A phenylalanine on a strand is the landmark of this site on ADP-sugar diphosphatase from Giardia intestinalis. The site also takes in a helical stretch rich in valine and methionine, a lysine, an arginine and an acidic patch of glutamates.

The target's sequence: MSEVTVVIRGKNVSVTLPADVEPVMFSSMLKVYKPFREWCEEIDENLDVRGLTVQSVDYFGARIGFLKFSAEAYSKIHGQRVPGIVFMRGGSVGVLPVLIDEKTAEKYIVLTEQARVPVGKASFLEIPAGMLDENGDVVGVAVQEMAEETGISLKRSDLCSLGSYYTSPGGSDELLSLYYTEKSVSKDFLENLAGRLTGVGPHERIIVRLTKLAGSLEKLTDGKSLLAILLYDRLKGSQGGAFASHS

The starting design, a 71-residue minibinder: SELDERYGRALMALFRREMRAVRDVLAGRPSPGYPRSPPTTPEAKRAVIEQLRADFLEVARIILDEYERRQ

Folding the sequences together gives this model.
Amino acid sequence: MSEVTVVIRGKNVSVTLPADVEPVMFSSMLKVYKPFREWCEEIDENLDVRGLTVQSVDYFGARIGFLKFSAEAYSKIHGQRVPGIVFMRGGSVGVLPVLIDEKTAEKYIVLTEQARVPVGKASFLEIPAGMLDENGDVVGVAVQEMAEETGISLKRSDLCSLGSYYTSPGGSDELLSLYYTEKSVSKDFLENLAGRLTGVGPHERIIVRLTKLAGSLEKLTDGKSLLAILLYDRLKGSQGGAFASHS
Amino acid sequence: SELDERYGRALMALFRREMRAVRDVLAGRPSPGYPRSPPTTPEAKRAVIEQLRADFLEVARIILDEYERRQ
């Protein structure tokens, strides 16, 4: 068992590493791993973290991609140990692309269909989404993911925020930033987009799907997609305000 | 020295990871846990490898700075 030391809210905390993790290399990678650094700096003063045990690490090249650890954490409010298993994967972004038929005004949303092993699905419908990188450019990642997953090129100014939300705080640090975009398009654009195969390499199979915004909630089990649609609908109802009647 | 051996092991672990990552990029294999498609053209592979090398050098520099500081 190897140990390294990290600083959490100005306090030295011991980190126990698995035998197969080289401690100096890992400690050096941690110094540039933004999700962990921010967690250490921003943790609530009422969480007393006394030690960490790293359970697994997955690397993206020289960078930590996924970090699973157990924190020995106590609530200063209650004086009791609290659950401390963390699957750290950093933030993410999702985009709700709303395409408006220029002739009928019918609203469609753009979804991706791909395999999602964690939920055991070979075909899973969701809005375009991706992991944030170390640069902190959330909007830039959103534009990039849209282009890569759907082939739709956007400007940064095309994206409007729907806010940021923790997706599964019982186990993960993931903060999801949601955006929407609206584009009036021709029928031909819609027809050319539907069914498009993106990621034509042997290791990526993404199918672009279009569905009418009306009734879309019934087709989805993806939480971020449902949330984006509901927030968009609420926002557009509020902005529409013409018949904001109340009792 | 014990210090030389410790930091040598760290650099060796890092370089082994770099070699594996480069090999995977050249072979068109996806990285574990990384959702992006692997590059398919020589130009795209070169760009990815150049970024990987820069990232590995950053970590190597951190290791060497620490080694020197502990002298």

The binder's two helices rest against target residues including Val24, Met25 and Met29, while the loop between them reaches the target's Phe60, Glu145 and Glu148. None of these binders has been made or tested, so all structures and binding effects are predictions.

## Design 1: Phe56Ile

Would Phe56Ile be expected to raise or lower binding relative to the start? Raise it, most likely.

On the binder's second helix, phenylalanine lies against target Gly61 and Ala62, whereas isoleucine only grazes Ala62. The first helix gains contacts with target Phe60, Gly61 and Ala62, which may be the benefit. This becomes the running best.

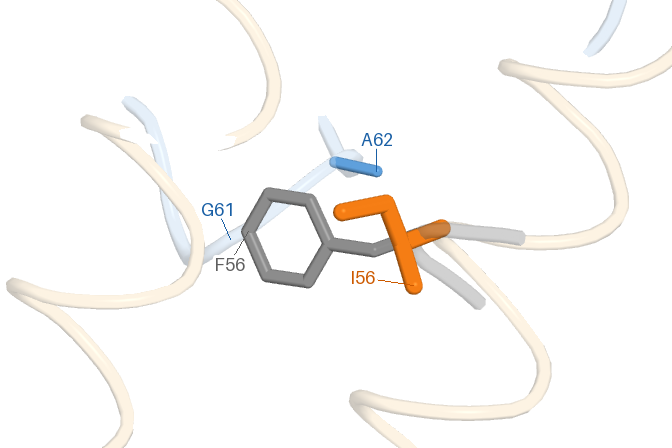
Phe56Ile beside target Gly61 and Ala62, with the old side chain gray, the new one orange and target residues blue. The close-ups each come from a single predicted structure, whose polar contacts are dashed; the discussion ignores those that don't recur across predictions.

## Design 2: Ser37Pro

Should we anticipate weaker binding with Ser37Pro? Yes, weaker binding is predicted.

Both residues touch target Val200 from the binder's loop, but proline has no hydroxyl to keep serine's hydrogen bond to target Glu204. That loss, along with shifted first-helix contacts, may explain the drop. Serine stays.

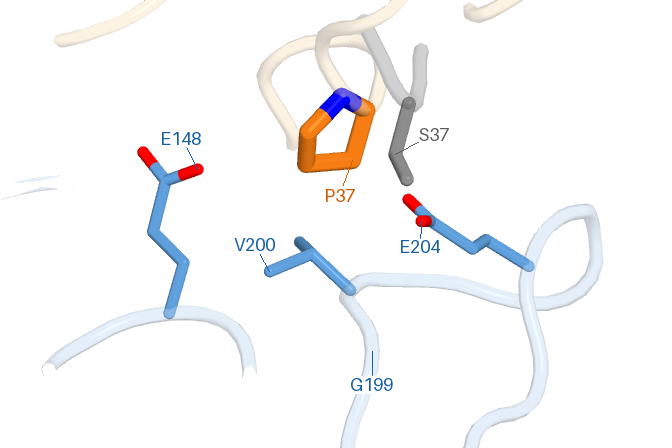
Ser37Pro near target Val200 and Glu204.

## Design 3: Ser31His and Tyr34Trp

Do Ser31His and Tyr34Trp strengthen or weaken the modelled complex? They do neither.

Both binder loop positions still lean on target Phe60, and histidine adds a hydrogen bond to the backbone of target Tyr59. With no net gain, the pair is set aside.

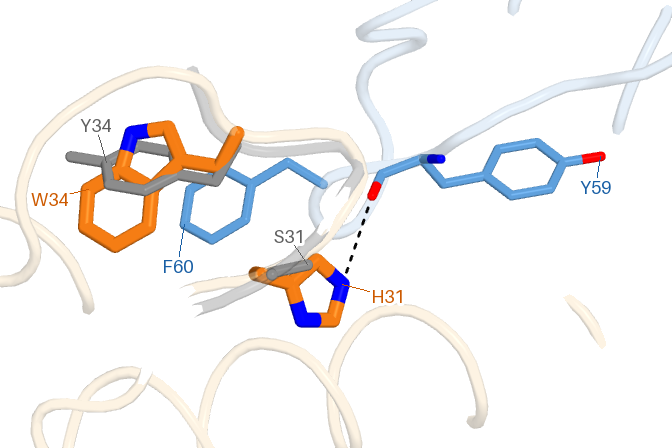
Ser31His and Tyr34Trp with target Tyr59 and Phe60.

## Design 4: Tyr34Arg

Would Tyr34Arg raise or lower predicted binding? It would likely leave it unchanged.

Arginine takes over tyrosine's contact with target Phe60, plausibly because its long chain and flat tip can also lie against a ring. The running best keeps tyrosine.

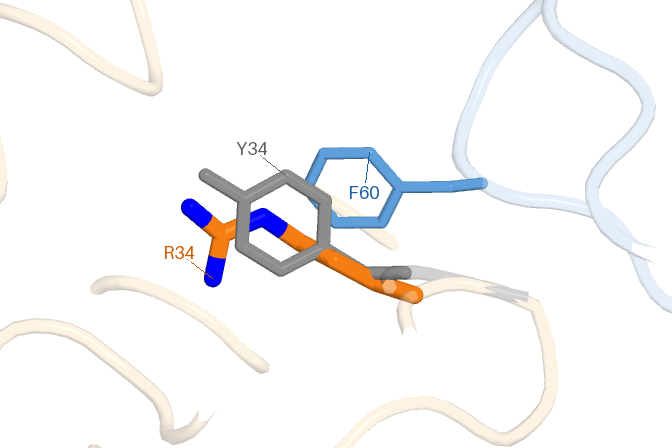
Tyr34Arg beside target Phe60.

## Design 5: Asp55Glu

Would one expect the Asp55Glu variant to bind less well? Yes, weaker binding is expected.

Either acid forms a salt bridge from the second helix to target Arg63. Glutamate's extra carbon may nudge the binder out of position, since its Leu14 and Arg17 lose contact with target Ala62 and Gly61, respectively. Aspartate stays.

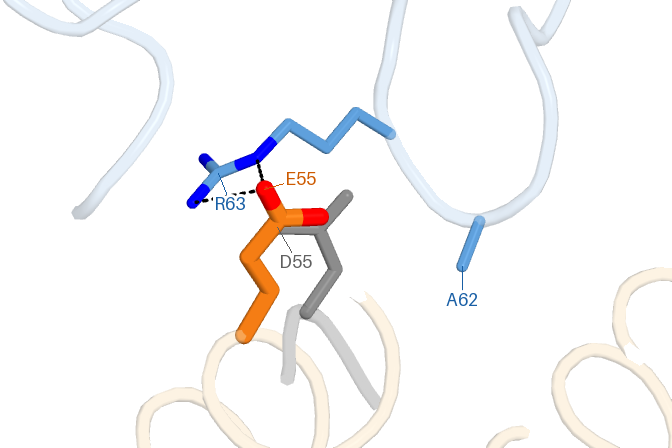
Asp55Glu with target Ala62 and Arg63.

## Design 6: Arg36Val and Ile62Glu

Do Arg36Val and Ile62Glu strengthen or weaken the complex? They are predicted to weaken it.

In the loop, valine gives up arginine's salt bridges to target Glu145 and Glu148. On the second helix, glutamate keeps contact with target Ser28, reaches Val32 and pairs with Lys31. The new bridge may not repay those lost, though the effects cannot be separated. Neither change is kept.

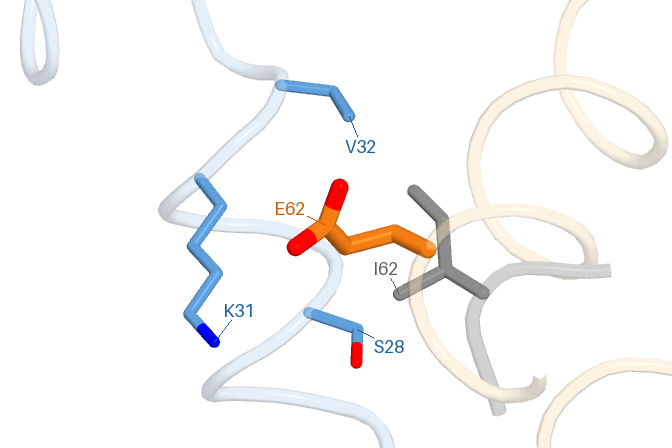
Ile62Glu among target Ser28, Lys31 and Val32.

## Design 7: Arg17Asn and Ser31His

Would Arg17Asn with Ser31His be expected to raise or lower binding? Raise it, most likely.

On the first helix, asparagine keeps arginine's contacts with target Tyr59 and Gly61 using a shorter, neutral side chain. Histidine again adds its hydrogen bond to the backbone of target Tyr59. Neither is tried alone, so they share the credit and enter the running best together.

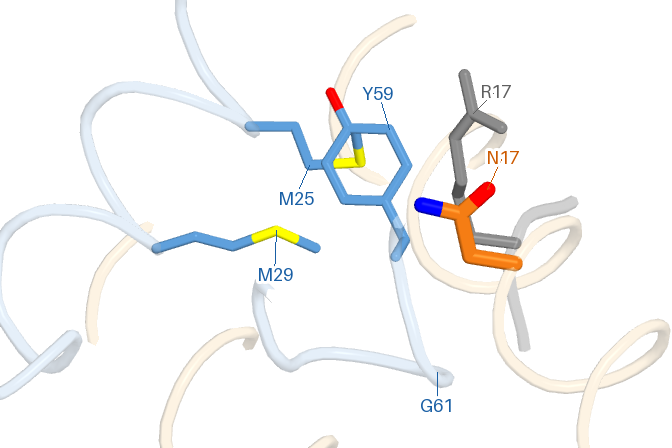
Arg17Asn near target Met25, Tyr59 and Gly61.

## Design 8: Tyr7Ile and Arg36Gln

Should we anticipate poorer binding from Tyr7Ile with Arg36Gln? Yes, that is the prediction.

On the first helix, isoleucine retains little of tyrosine's contact with target Val24. Uncharged glutamine loses arginine's salt bridge to target Glu145 and its hydrogen bond to Gln144. Either loss could matter, and both changes are dropped.

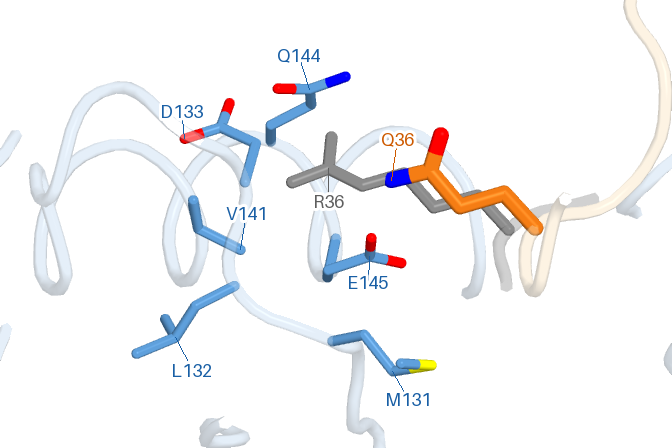
Arg36Gln near target Met131, Gln144 and Glu145.

## Design 9: Ile62Val

Does Ile62Val tighten or loosen the predicted complex? It does neither.

Valine is one carbon smaller but still meets target Ser28, suggesting that the extra carbon contributes little. Isoleucine remains.

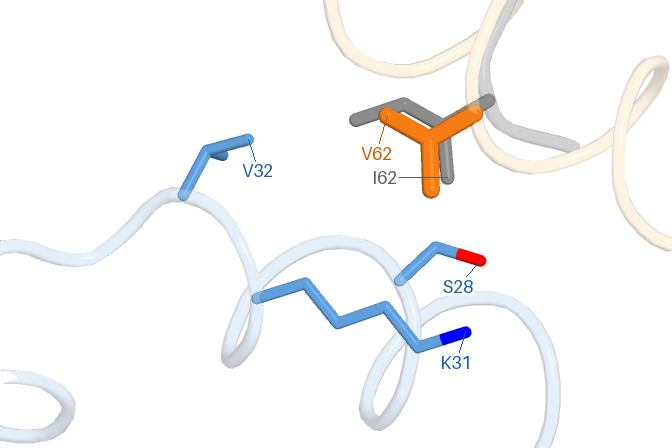
Ile62Val with target Ser28, Lys31 and Val32.

## Design 10: Val59Ala

Would Val59Ala raise or lower computed binding? Lower it, most likely.

From the second helix, valine touches target Met29 and Ala62; alanine reaches only Met29. The binder's Ile62 and Ile63 also slip away from target Ser28. Valine's branched bulk seems to help seat this helix, and it stays.

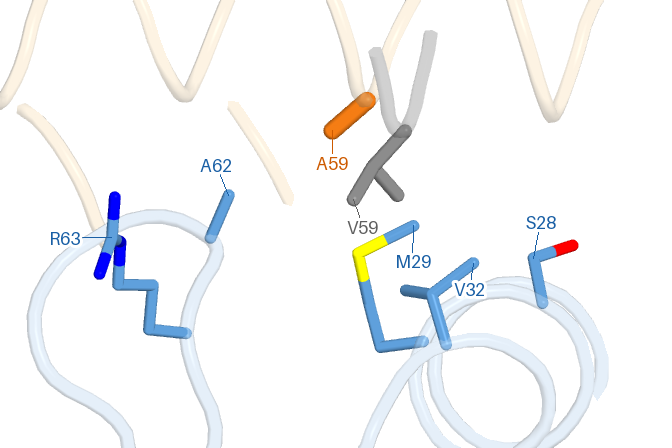
Val59Ala near target Ser28, Met29 and Ala62.

## Design 11: Ala10Tyr and Arg36His

Would one expect Ala10Tyr with Arg36His to bind less well? Yes, far weaker binding is expected.

On the first helix, alanine nestles against target Val24 and Met25, while the much larger tyrosine trades Met25 for Glu22. Histidine touches target Met131 but loses arginine's bonds to Gln144 and Glu145. Crowding and lost charge pairing may both contribute, and neither change is kept.

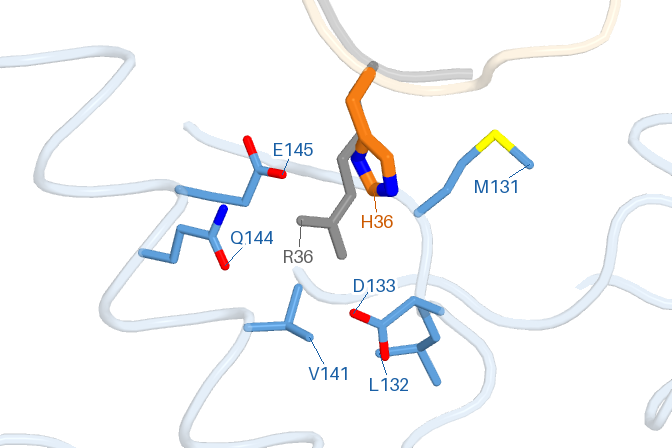
Arg36His beside target Met131, Gln144 and Glu145.

## Design 12: Ile56Tyr

Does Ile56Tyr strengthen or weaken the modelled complex? Neither, to any clear degree.

Tyrosine, like isoleucine, only brushes target Ala62. A ring is evidently tolerated here, so size alone cannot explain phenylalanine's poorer showing. Isoleucine stays.

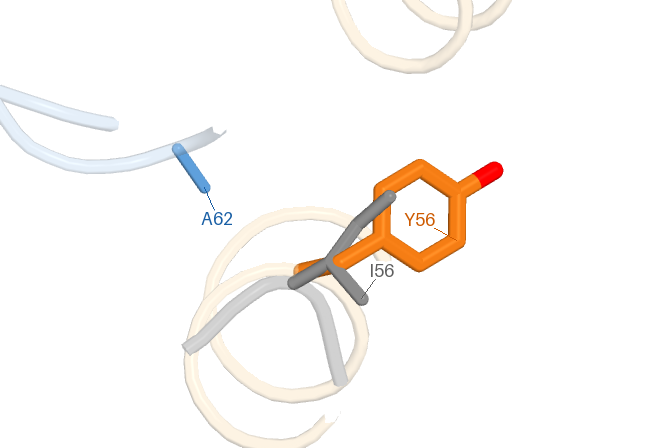
Ile56Tyr beside target Ala62.

## Design 13: Asn17Trp and Pro32Ile

Would Asn17Trp with Pro32Ile be expected to raise or lower binding? Lower it, and by a lot.

Tryptophan adds contact with target Ala62 and a hydrogen bond to the Gly61 backbone, but the binder's Leu14 loses Ala62, and its Ala21 and Val25 leave target Phe60. In the loop, isoleucine loses proline's faint contacts with target Asp58 and Phe66. The bulky ring may displace the first helix, or removing proline may loosen the loop. Both changes are dropped.

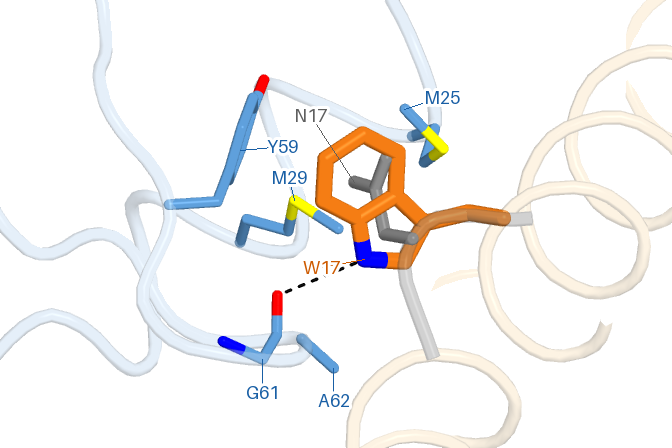
Asn17Trp with target Tyr59, Gly61 and Ala62.

## Design 14: Leu52Met

Should we anticipate weaker binding with Leu52Met? No, comparable binding is anticipated.

Both side chains are hydrophobic and similar in size, and both reach target Phe60 from the second helix. Leucine remains.

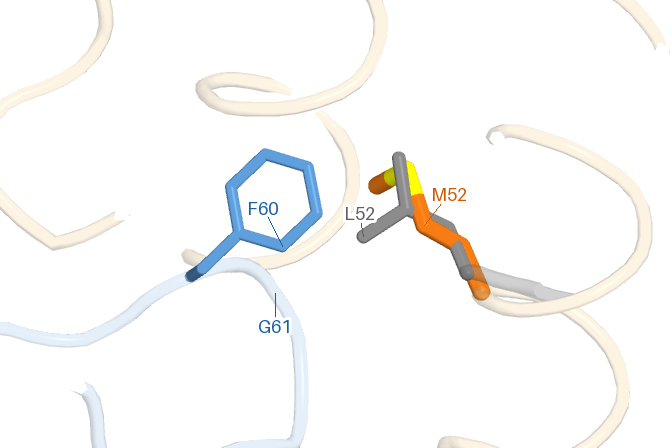
Leu52Met near target Phe60 and Gly61.

## Design 15: Ala10Thr and Glu58Tyr

Do Ala10Thr and Glu58Tyr strengthen or weaken the complex? They are predicted to weaken it greatly.

Threonine keeps alanine's contacts and adds a hydrogen bond to target Glu22. On the second helix, tyrosine still meets target Val32 but forfeits glutamate's salt bridge to Arg63. The missing charge or a tight fit at binder position 10 could be responsible. Neither change is kept.

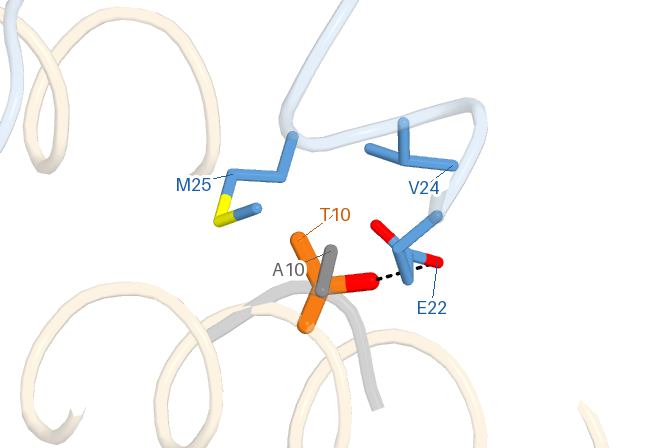
Ala10Thr among target Glu22, Val24 and Met25.

## Design 16: Ser37Pro

On the current running best, would Ser37Pro raise or lower predicted binding? It would likely make little difference.

Proline swaps contact with target Val200 for Glu204. Unlike in design 2, serine has no hydrogen bond to the target to lose, which may explain the milder result. Serine stays.

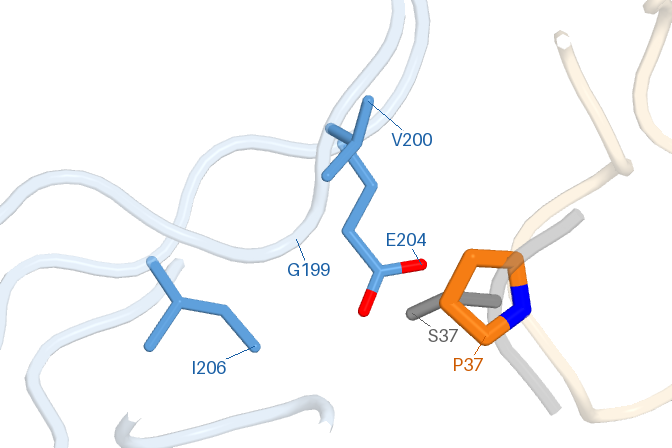
Ser37Pro with target Val200, Glu204 and Ile206.

## Design 17: Met12Arg and Tyr34Arg

Would one expect Met12Arg with Tyr34Arg to bind less well? No, better binding is expected.

Position 12, on the binder's first helix, has no lasting target contact before or after, and its position 34 stays against target Phe60. The contacts do not explain the gain. Tyr34Arg alone is neutral in design 4, but the background differs, so the credit is unresolved. Both join the running best.

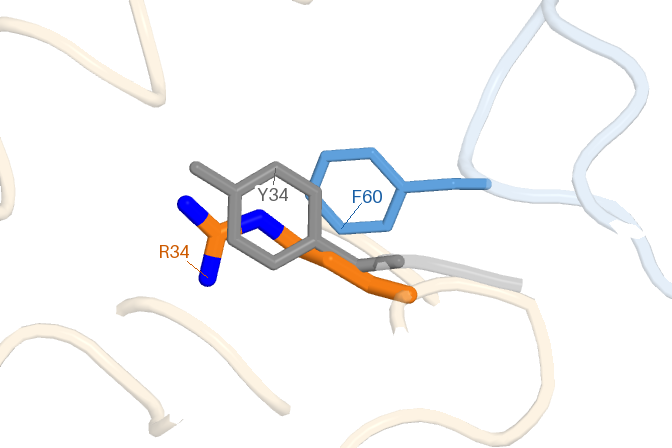
Tyr34Arg next to target Phe60.

## Design 18: Arg23Glu and Glu66Asp

Do Arg23Glu and Glu66Asp strengthen or weaken the computed complex? They do neither.

Position 23, on the binder's first helix, makes no lasting target contact either way. On the second helix, the shorter aspartate loses glutamate's salt bridge to target Lys31, while binder Arg36 gains a hydrogen bond to the backbone of target Met131. The bridge may be dispensable, or its loss offset. The running best is unchanged.

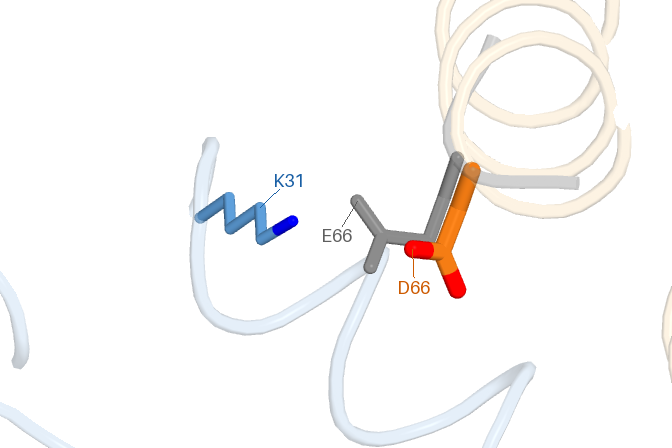
Glu66Asp near target Lys31.

## What this target wants

The overall best is design 17, which carries Met12Arg, Arg17Asn, Ser31His, Tyr34Arg and Phe56Ile and is predicted to bind far better than the start.

Its sequence: SELDERYGRALRALFRNEMRAVRDVLAGRPHPGRPRSPPTTPEAKRAVIEQLRADILEVARIILDEYERRQ

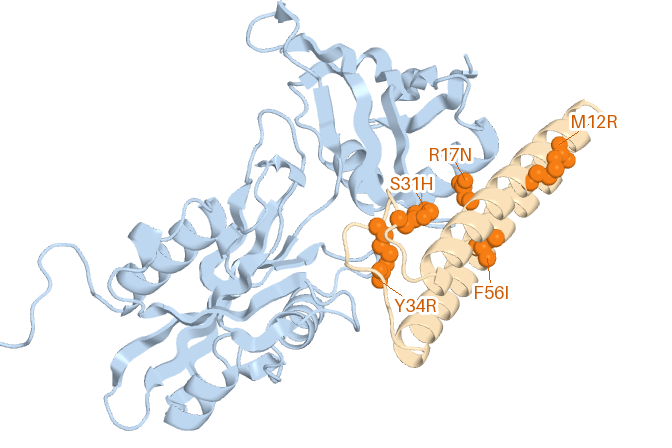
The final complex, with the target pale blue, the binder pale orange and side chains that differ from the start as orange spheres.

The predictions favor close hydrophobic packing on the target's Val24, Met25 and Met29, supplied by binder Tyr7, Ala10, Leu14 and Val59. Binder position 59 needs more bulk than alanine. Position 10 is probably best kept small, although its larger replacements appear only in paired changes.

Around target Phe60, the favored binder places Ala21, Val25, His31, Arg34, Val48 and Leu52, with His31 also bonding to the target backbone and a compact Asn17 beside target Tyr59 and Gly61. Binder position 34 accepts an aromatic residue or arginine, 52 accepts leucine or methionine, and 56 does better with isoleucine than phenylalanine, with tyrosine also tolerated.

The predictions also favor complementary charges: binder Arg36 at the acidic patch, the short Asp55 at target Arg63, and possibly an acid at binder position 58. Every design that replaces Arg36 fares worse, though always with a second change. Avoid sacrificing these charges or existing packing for one new hydrogen bond or salt bridge, since several designs gain such a bond and still lose predicted affinity.